# Varying a minibinder against the repressor SmtB

The binder covers a surface of the HTH-type transcriptional repressor SmtB where helices lie beside short strands, offering a mix of nonpolar, polar and positively charged side chains. The binder itself is a helical protein of 78 residues. Every structure and outcome here comes from computer prediction, with nothing measured in an experiment.

Target sequence: MVTSPSTSTTADHPSATVTADLSSGLVGGHEHGADGISRLAEYPAPPPREILDAAGELLRALAAPVRIAIVLQLRESQRCVHELVDALGVPQPLVSQHLKILKAAEVVAGERSGREVLYRLADHHLAHIVVDAVAHAGEDPLSDEAERRR

Starting binder sequence: SEDEELEEFLEKLLELAKEIYKEGEFDDDELKEFMETRGREKIEELGEDYGYDLDDEEDFYMIASDLAELYKEYKAQQ

Predicted structure:
Amino acid sequence: MVTSPSTSTTADHPSATVTADLSSGLVGGHEHGADGISRLAEYPAPPPREILDAAGELLRALAAPVRIAIVLQLRESQRCVHELVDALGVPQPLVSQHLKILKAAEVVAGERSGREVLYRLADHHLAHIVVDAVAHAGEDPLSDEAERRR
Amino acid sequence: SEDEELEEFLEKLLELAKEIYKEGEFDDDELKEFMETRGREKIEELGEDYGYDLDDEEDFYMIASDLAELYKEYKAQQ
Repeated sequence: MVTSPSTSTTADHPSATVTADLSSGLVGGHEHGADGISRLAEYPAPPPREILDAAGELLRALAAPVRIAIVLQLRESQRCVHELVDALGVPQPLVSQHLKILKAAEVVAGERSGREVLYRLADHHLAHIVVDAVAHAGEDPLSDEAERRR
Repeated sequence: SEDEELEEFLEKLLELAKEIYKEGEFDDDELKEFMETRGREKIEELGEDYGYDLDDEEDFYMIASDLAELYKEYKAQQ
């Protein structure tokens, strides 16, 4: 008997309510500190908790090399599982499981085409997150030769 | 970890393919029929443990396709 994931049976929102002041979108005010250090007195209103939670789930779904590679492939064109297997050199059941994770996060969608399912990005703008992360990772963070000295 | 869960899933999927082979040496059509009928509950039970929606036909056929590939590979080794 595997443990059941404990999903709350409460249908309502159990989380604390966050009150935000939405009347101003501007950082205003200048505050004098004790040591003459200036700080801004206002903060931008945070997005709703639901949006932050959804963004977190999206980032978790993208946080694996194989899933990053799948998104990059689907950015180029729709593909079936076999094409992803060929492109990535990953066994079919692993590609399928990674697609399941991406589908659950609504990063990809599948559509039946004859005897197979064609996958596509649910929104091509989602690929920008992946592309920027890959571009950043390809940069030398130090951009100098100090780390290479031995 | 995610990698360990994926390996566990693959191992269970392979074990199910071996069970199906014990049921018979199926051609592609017979294997599909078996998976949609006699094997369906076991496929759905496995999928439930690994995040598949048992009522989603796309999810069922994703598992069934993967299972068929493993079955064919196992059969070819026999």

At the start, the binder's helix 1 meets target R67, P93, L94 and Q97. The loop before helix 4 meets target Q97, K100 and K103, and helix 4 reaches target Q92, P93, S96, K100, K103 and Y119. Each candidate is made from the running best, initially this design, and compared with it.

## 1. L70E

What does L70E, in helix 4, do?

Result: The candidate comes out far behind in the prediction. Binder L70 rests against target P93, and with glutamate there the model finds no reliable placement. A charged group is probably a poor partner for the nonpolar proline ring.

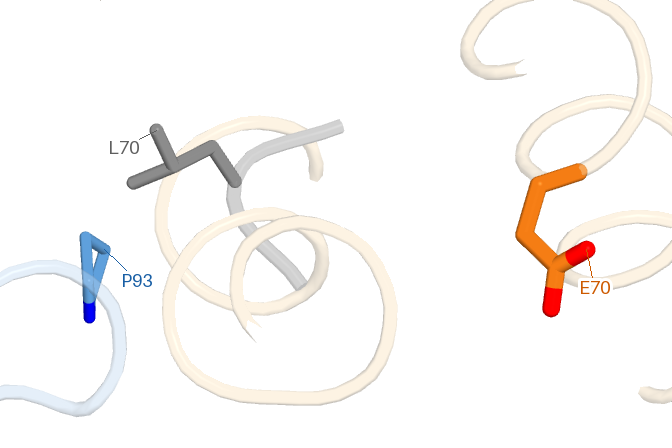
L70E beside target P93, overlaid on the earlier pose, with the old side chain gray, the new one orange and the target residue blue. The close-ups each come from a single predicted structure, whose polar contacts are dashed; the discussion ignores those that don't recur across predictions.

## 2. D53W

How does D53W, in the loop before helix 4, fare?

Result: The calculation disfavors it. Binder D53 only grazes target K100, yet the variant cannot be docked with confidence. Lost charge attraction or added bulk may matter, but so faint a contact does not settle the cause.

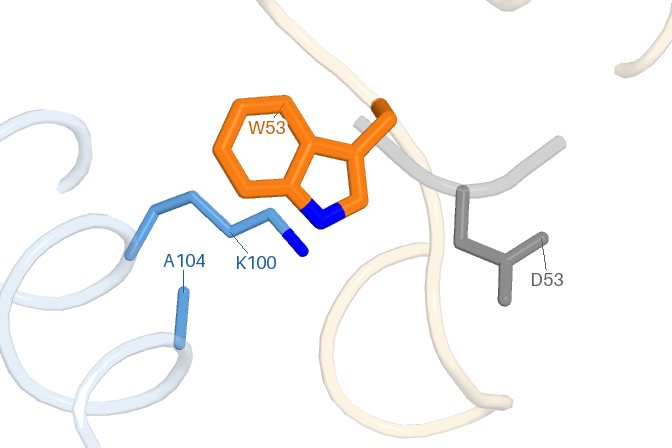
D53W with target K100 and A104.

## 3. L10K

What follows from L10K in helix 1?

Result: It is predicted to be very damaging. Binder L10 lies against target P93, while the lysine variant has no dependable pose. Burying a charge beside the proline, on a target surface already rich in positive residues, is likely costly.

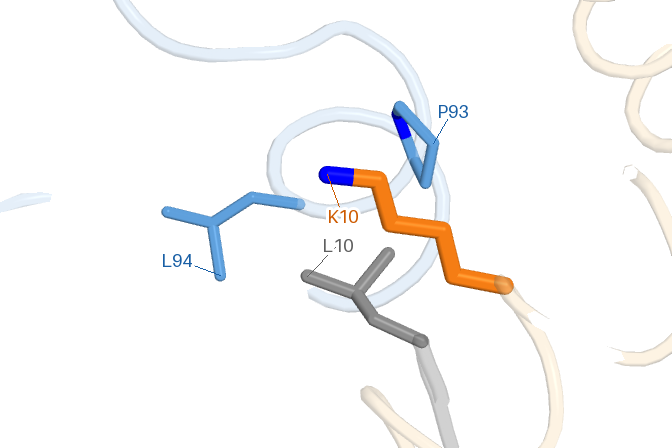
L10K with target P93 and L94.

## 4. G51D

How does the loop mutation G51D compare?

Result: By the model, this candidate is much less likely to bind. Binder G51 makes a backbone hydrogen bond to target K100, and with aspartate the complex becomes uncertain. Although an acid might seem suited to lysine, the loop may need glycine's small size or backbone freedom.

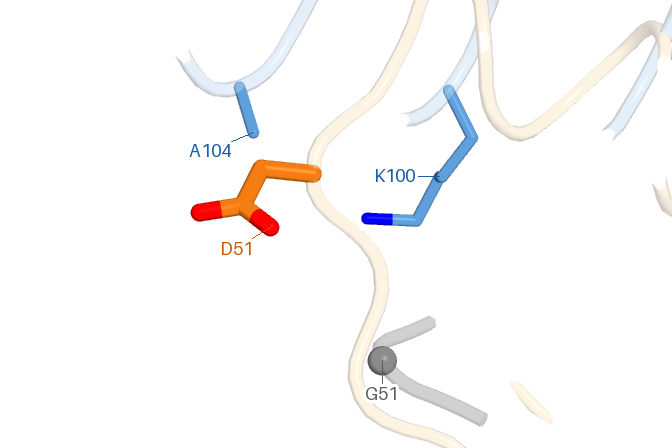
G51D overlaid on the earlier pose, with target K100 and A104.

## 5. L10K/E69D

What happens with L10K/E69D, which alters helices 1 and 4 together?

Result: The pair is strongly disfavored by the calculation. Beforehand, binder L10 touches target P93 and binder E69 skims target Q92; afterward, no clear arrangement emerges. L10K alone causes a large setback, so the effect of shortening the acid at 69 remains unknown.

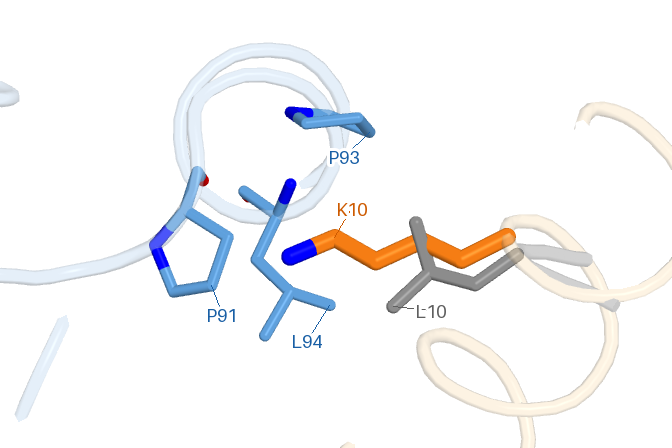
L10K overlaid on the earlier pose, with target P91, P93 and L94.

## 6. D49L

Does D49L, in helix 3, change the prediction?

Result: It is predicted to be harmless, finishing about level, and is not carried forward. Neither residue at 49 holds a lasting contact with the target. Elsewhere, binder E36 now meets target R115 and binder M62 meets target L99, without evident benefit.

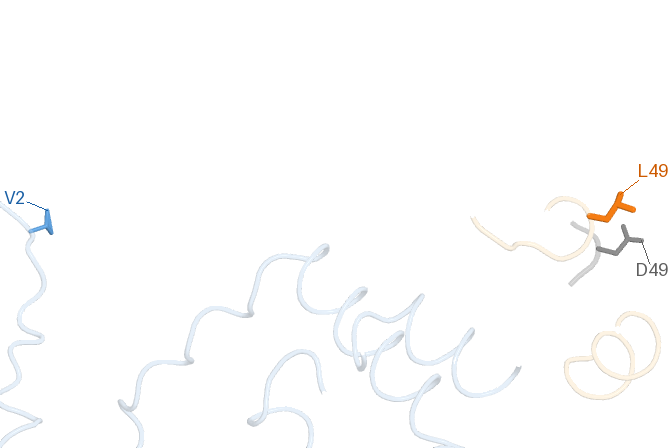
D49L with target V2.

## 7. L70W

Where does L70W, in helix 4, place the design?

Result: It comes out behind in the prediction. Leucine's contact with target P93 gives way to an unresolved pose. Tryptophan is largely nonpolar, which may explain why it costs less than glutamate, but it is probably too bulky here.

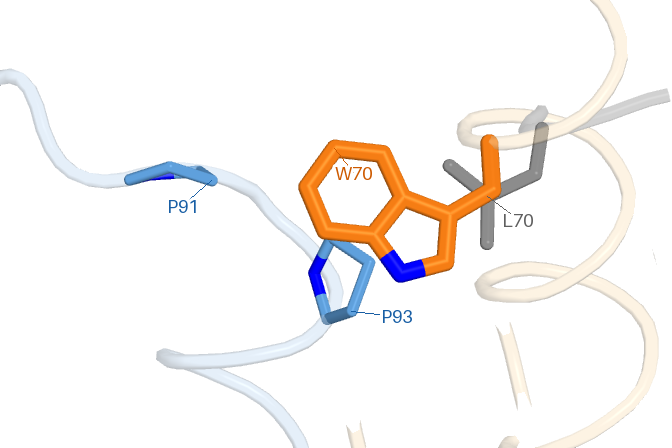
L70W with target P91 and P93.

## 8. L10T

What is the effect of L10T in helix 1?

Result: The design becomes far less likely to bind, by the model, and has no trustworthy placement. Threonine is shorter and more polar than the leucine that covers target P93. Together with L10K, this suggests that position 10 needs a substantial, fully nonpolar side chain.

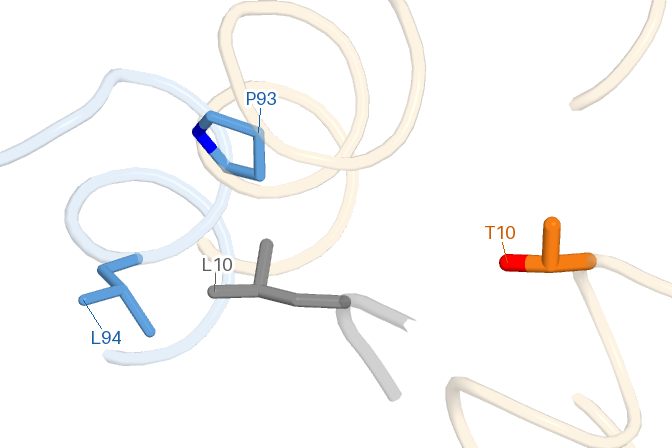
L10T overlaid on the earlier pose, with target P93 and L94.

## 9. Y52I

How does the binder respond to the loop mutation Y52I?

Result: The mutation is predicted to be harmful. Binder Y52 hydrogen-bonds to target Q97 and leans on target K100, whereas the variant's position is uncertain. Isoleucine offers neither a hydroxyl nor a flat ring, and either loss could be responsible.

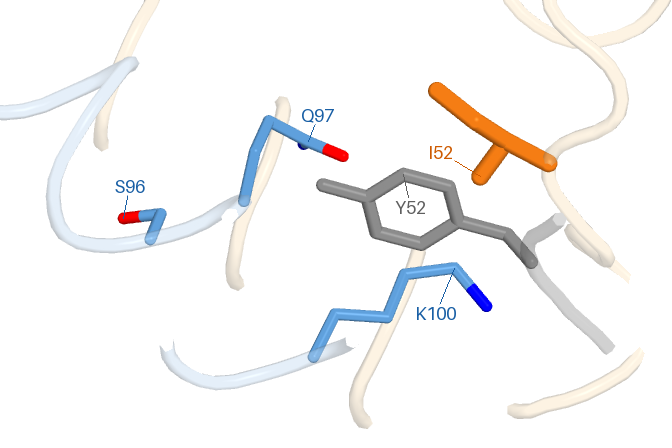
Y52I with target S96, Q97 and K100.

## 10. K32W

What does K32W, in helix 2, do?

Result: The candidate comes out far ahead in the prediction and becomes the running best. Binder K32 has no stable target partner, but W32 lies against target R115. An aromatic face suits arginine's flat, positive end, which lysine would tend to repel.

Other contacts appear too: a backbone hydrogen bond from binder Y50 to target K100, a salt bridge from binder E57 to target R112, and packing of binder M62 against target L99. The tryptophan plausibly anchors the binder at the loop between the target's strands.

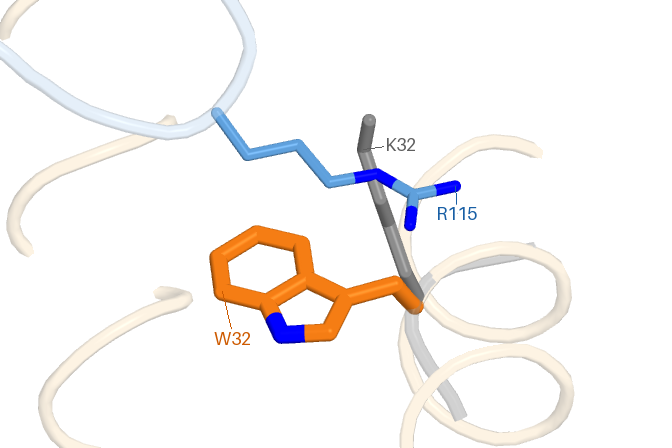
K32W with target R115, the old binder overlaid on the new pose.

## 11. E57Q

With W32 in place, how does E57Q in helix 4 fare?

Result: It is predicted to be tolerated, with about no change, and E57 stays. The salt bridge to target R112 dwindles to a glancing touch with neutral glutamine. That charge pair apparently contributes little, as is common for salt bridges open to water.

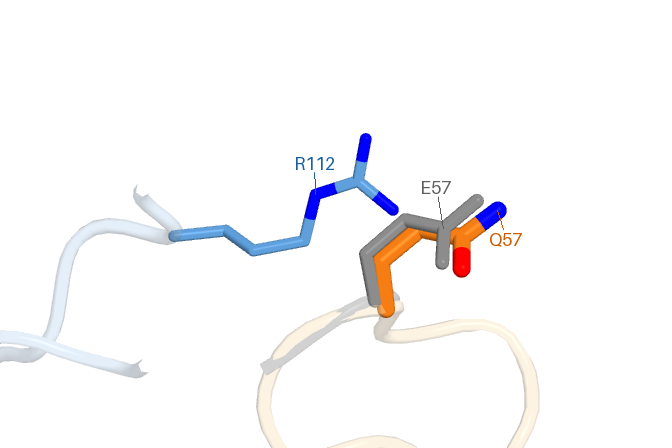
E57Q with target R112.

## 12. L10I/E69Y

What follows from L10I/E69Y, in helices 1 and 4?

Result: The calculation favors the pair, and both mutations join the running best. Binder I10 keeps leucine's contact with target P93 and also reaches target Q97. Where binder E69 hardly meets target Q92, Y69 settles against both Q92 and P93.

Binder S65 also gains a backbone hydrogen bond to target Q92, and binder L70 resumes its contact with target P93. Closer packing around the proline is a reasonable explanation, though neither mutation can be credited alone.

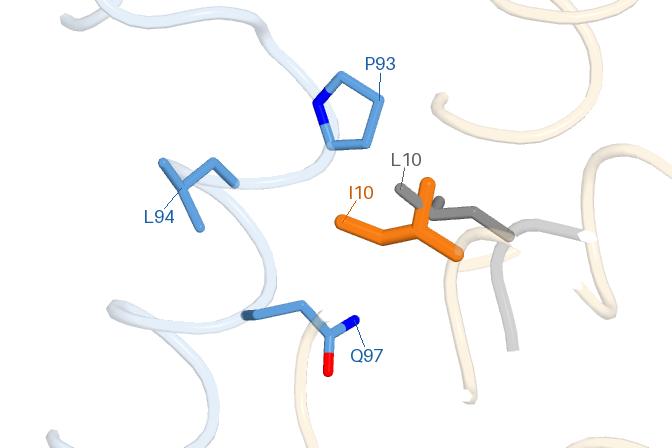
L10I with target P93, L94 and Q97.

## 13. Y61W

How does Y61W, an aromatic exchange in helix 4, compare?

Result: It falls far behind in the prediction. Binder Y61 contacts target R112 and R115, while W61 keeps only R112. Target R115 trades its salt bridge with binder E36 for one with D29, and binder E58 gains packing against target K103. The larger ring seems to disturb the arrangement around R115, and the new contacts do not compensate.

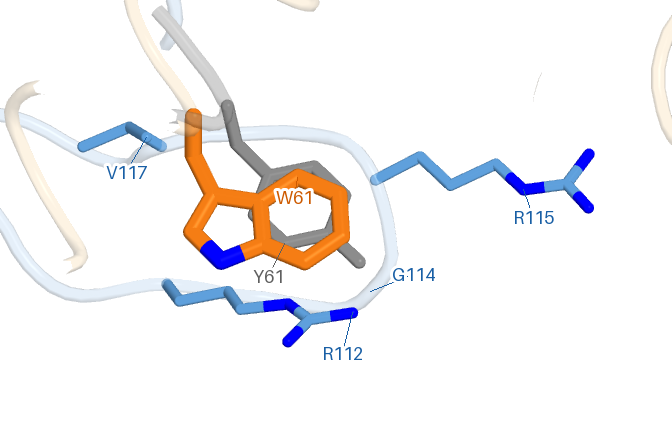
Y61W with target R112, G114, R115 and V117.

## 14. M62E/Y69E

What happens when helix 4 takes M62E/Y69E?

Result: By the model, the candidate is less likely to bind. Binder M62 nestles against target S96, K100 and Y119. E62 instead forms a salt bridge with target K103, touches V117 and Y119, and hydrogen-bonds to Y119, while binder D56 loses its bridge to K103.

At 69, glutamate retains target Q92 but gives up P93. Uncovering the proline or partly burying a charge at 62 could outweigh the new polar contacts; the pair does not separate these causes.

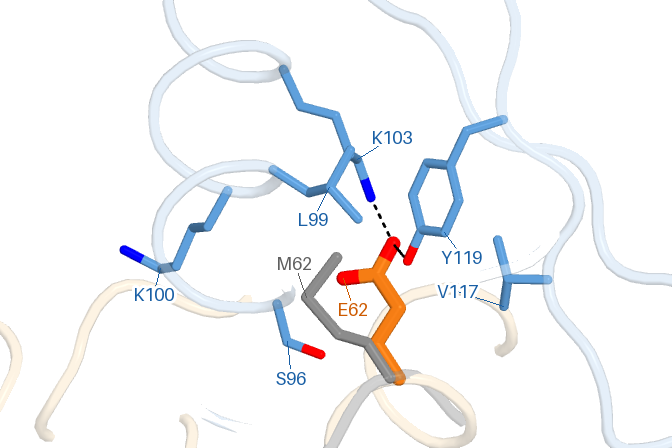
M62E with target S96, L99, K100, K103, V117 and Y119.

## 15. E58H/D59W

Where does E58H/D59W, early in helix 4, leave the design?

Result: The pair is predicted to be damaging. Both original acids form salt bridges with target K103. H58 touches target K103, G110, R112 and V117 without that pairing, W59 finds no consistent partner, and binder M62 loses target Y119. Removing negative charge near K103 is a likely cause, with each mutation's share unknown.

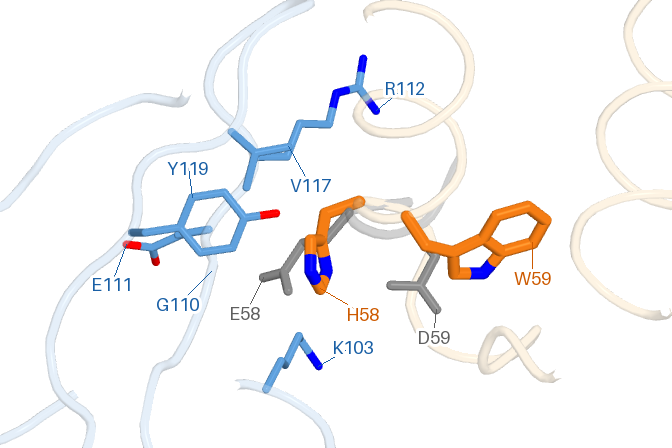
E58H/D59W with target K103, G110, E111, R112, V117 and Y119.

## 16. G51S

What is the effect of G51S in the loop?

Result: The calculation heavily disfavors it. Binder G51 now only brushes target K100, yet serine leaves the complex without a reliable pose. Since both aspartate and a small neutral residue do badly, the loop's shape probably depends on glycine.

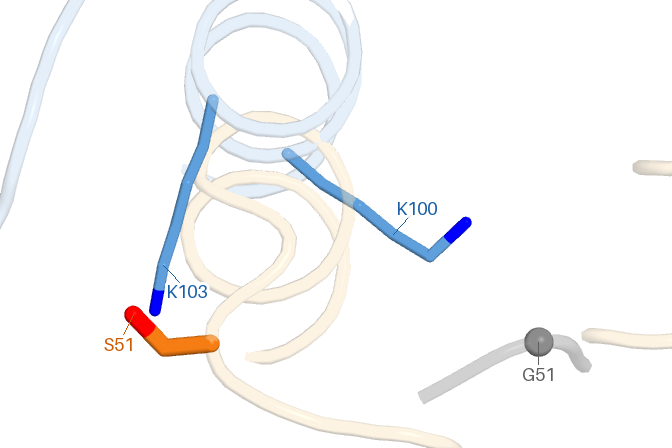
G51S overlaid on the earlier pose, with target K100 and K103.

## 17. L6I

How does L6I, in helix 1, fare?

Result: It is predicted to be advantageous and enters the running best. Both leucine and isoleucine sit against target Q97, and binder M62 loses its contact with target S96. The contacts do not explain the gain, though the different branching may fit more snugly.

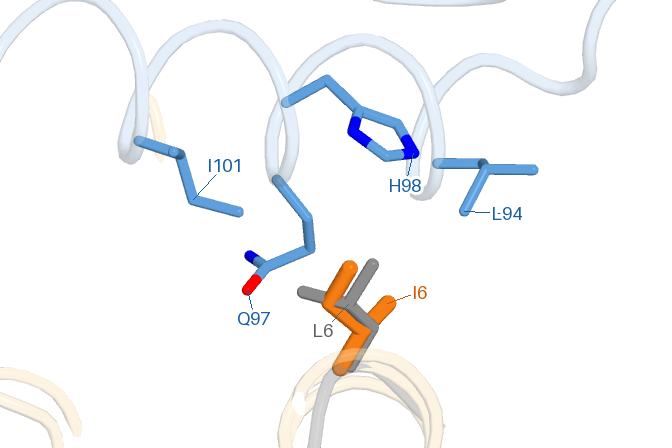
L6I with target L94, Q97, H98 and I101.

## 18. W32L

What does W32L, in helix 2, do?

Result: This candidate comes out behind in the prediction. Leucine still touches target R115, as tryptophan does, but that arginine loses its salt bridge with binder E36 and its packing with binder Y61, pairing with binder D29 instead. The broad tryptophan ring may hold R115 where those neighbors can engage it.

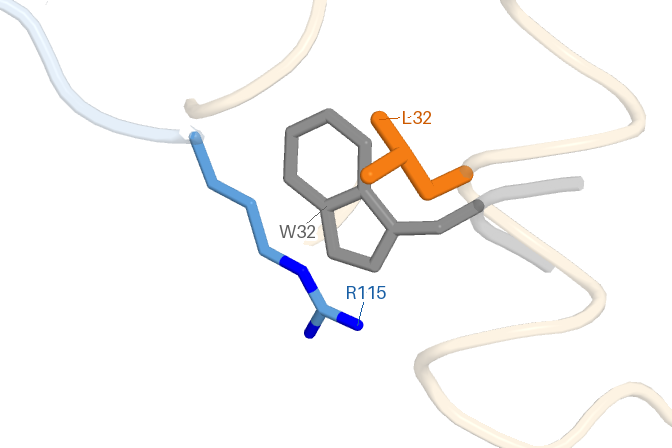
W32L with target R115.

## 19. D66L

How does D66L, in helix 4, compare?

Result: It is predicted to be harmful. Binder D66 hydrogen-bonds to target Q92 and S96 while touching P93. Leucine rests against P93 and S96 but cannot make those bonds, and binder L70 loses contact with P93. Even beside the proline, this position appears to need a polar group.

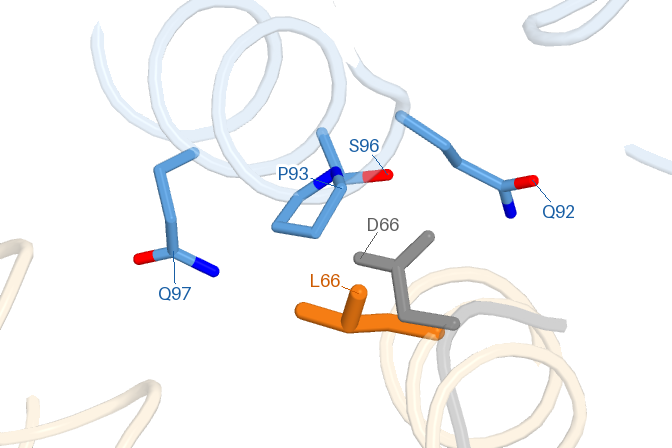
D66L with target Q92, P93, S96 and Q97.

## The resulting design and the target's preferences

The overall best carries L6I/L10I/K32W/E69Y. It comes out far ahead of the start in the prediction, and its interface is modelled with confidence.

Final binder sequence: SEDEEIEEFIEKLLELAKEIYKEGEFDDDELWEFMETRGREKIEELGEDYGYDLDDEEDFYMIASDLAYLYKEYKAQQ

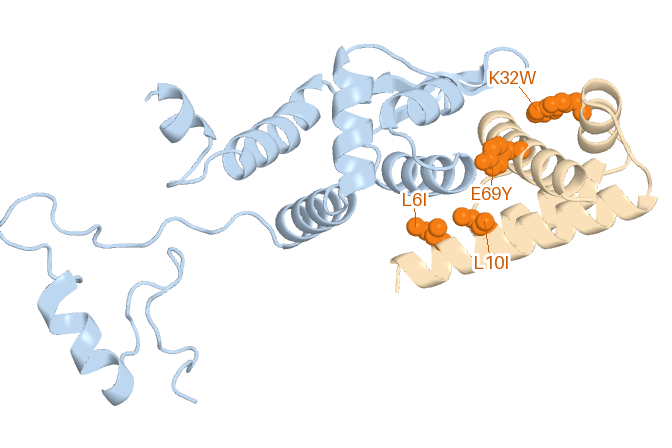
The whole final complex, with the target pale blue, the binder pale orange and the side chains of L6I/L10I/K32W/E69Y as orange spheres.

The predictions favor nonpolar cover around target P93, supplied by binder I10, Y69 and L70, with I10 and Y69 supported as a pair. Beside it, they favor binder D66 hydrogen-bonding to target Q92 and S96, and binder I6 and Y52 meeting target Q97. At target R115, they prefer tryptophan at binder position 32 and tyrosine at 61, accompanied by a salt bridge from E36. Target K103 appears best served by the acids at binder positions 58 and 59, and the binder's loop by glycine at 51.

On the binder, the predictions argue against charged or small polar residues at 10, an acid or a bulky ring at 70, tryptophan at 53 or 61, and glutamates at 62 and 69 together. They also disfavor giving position 51 a side chain, or swapping W32, Y52 or D66 for a simple aliphatic residue.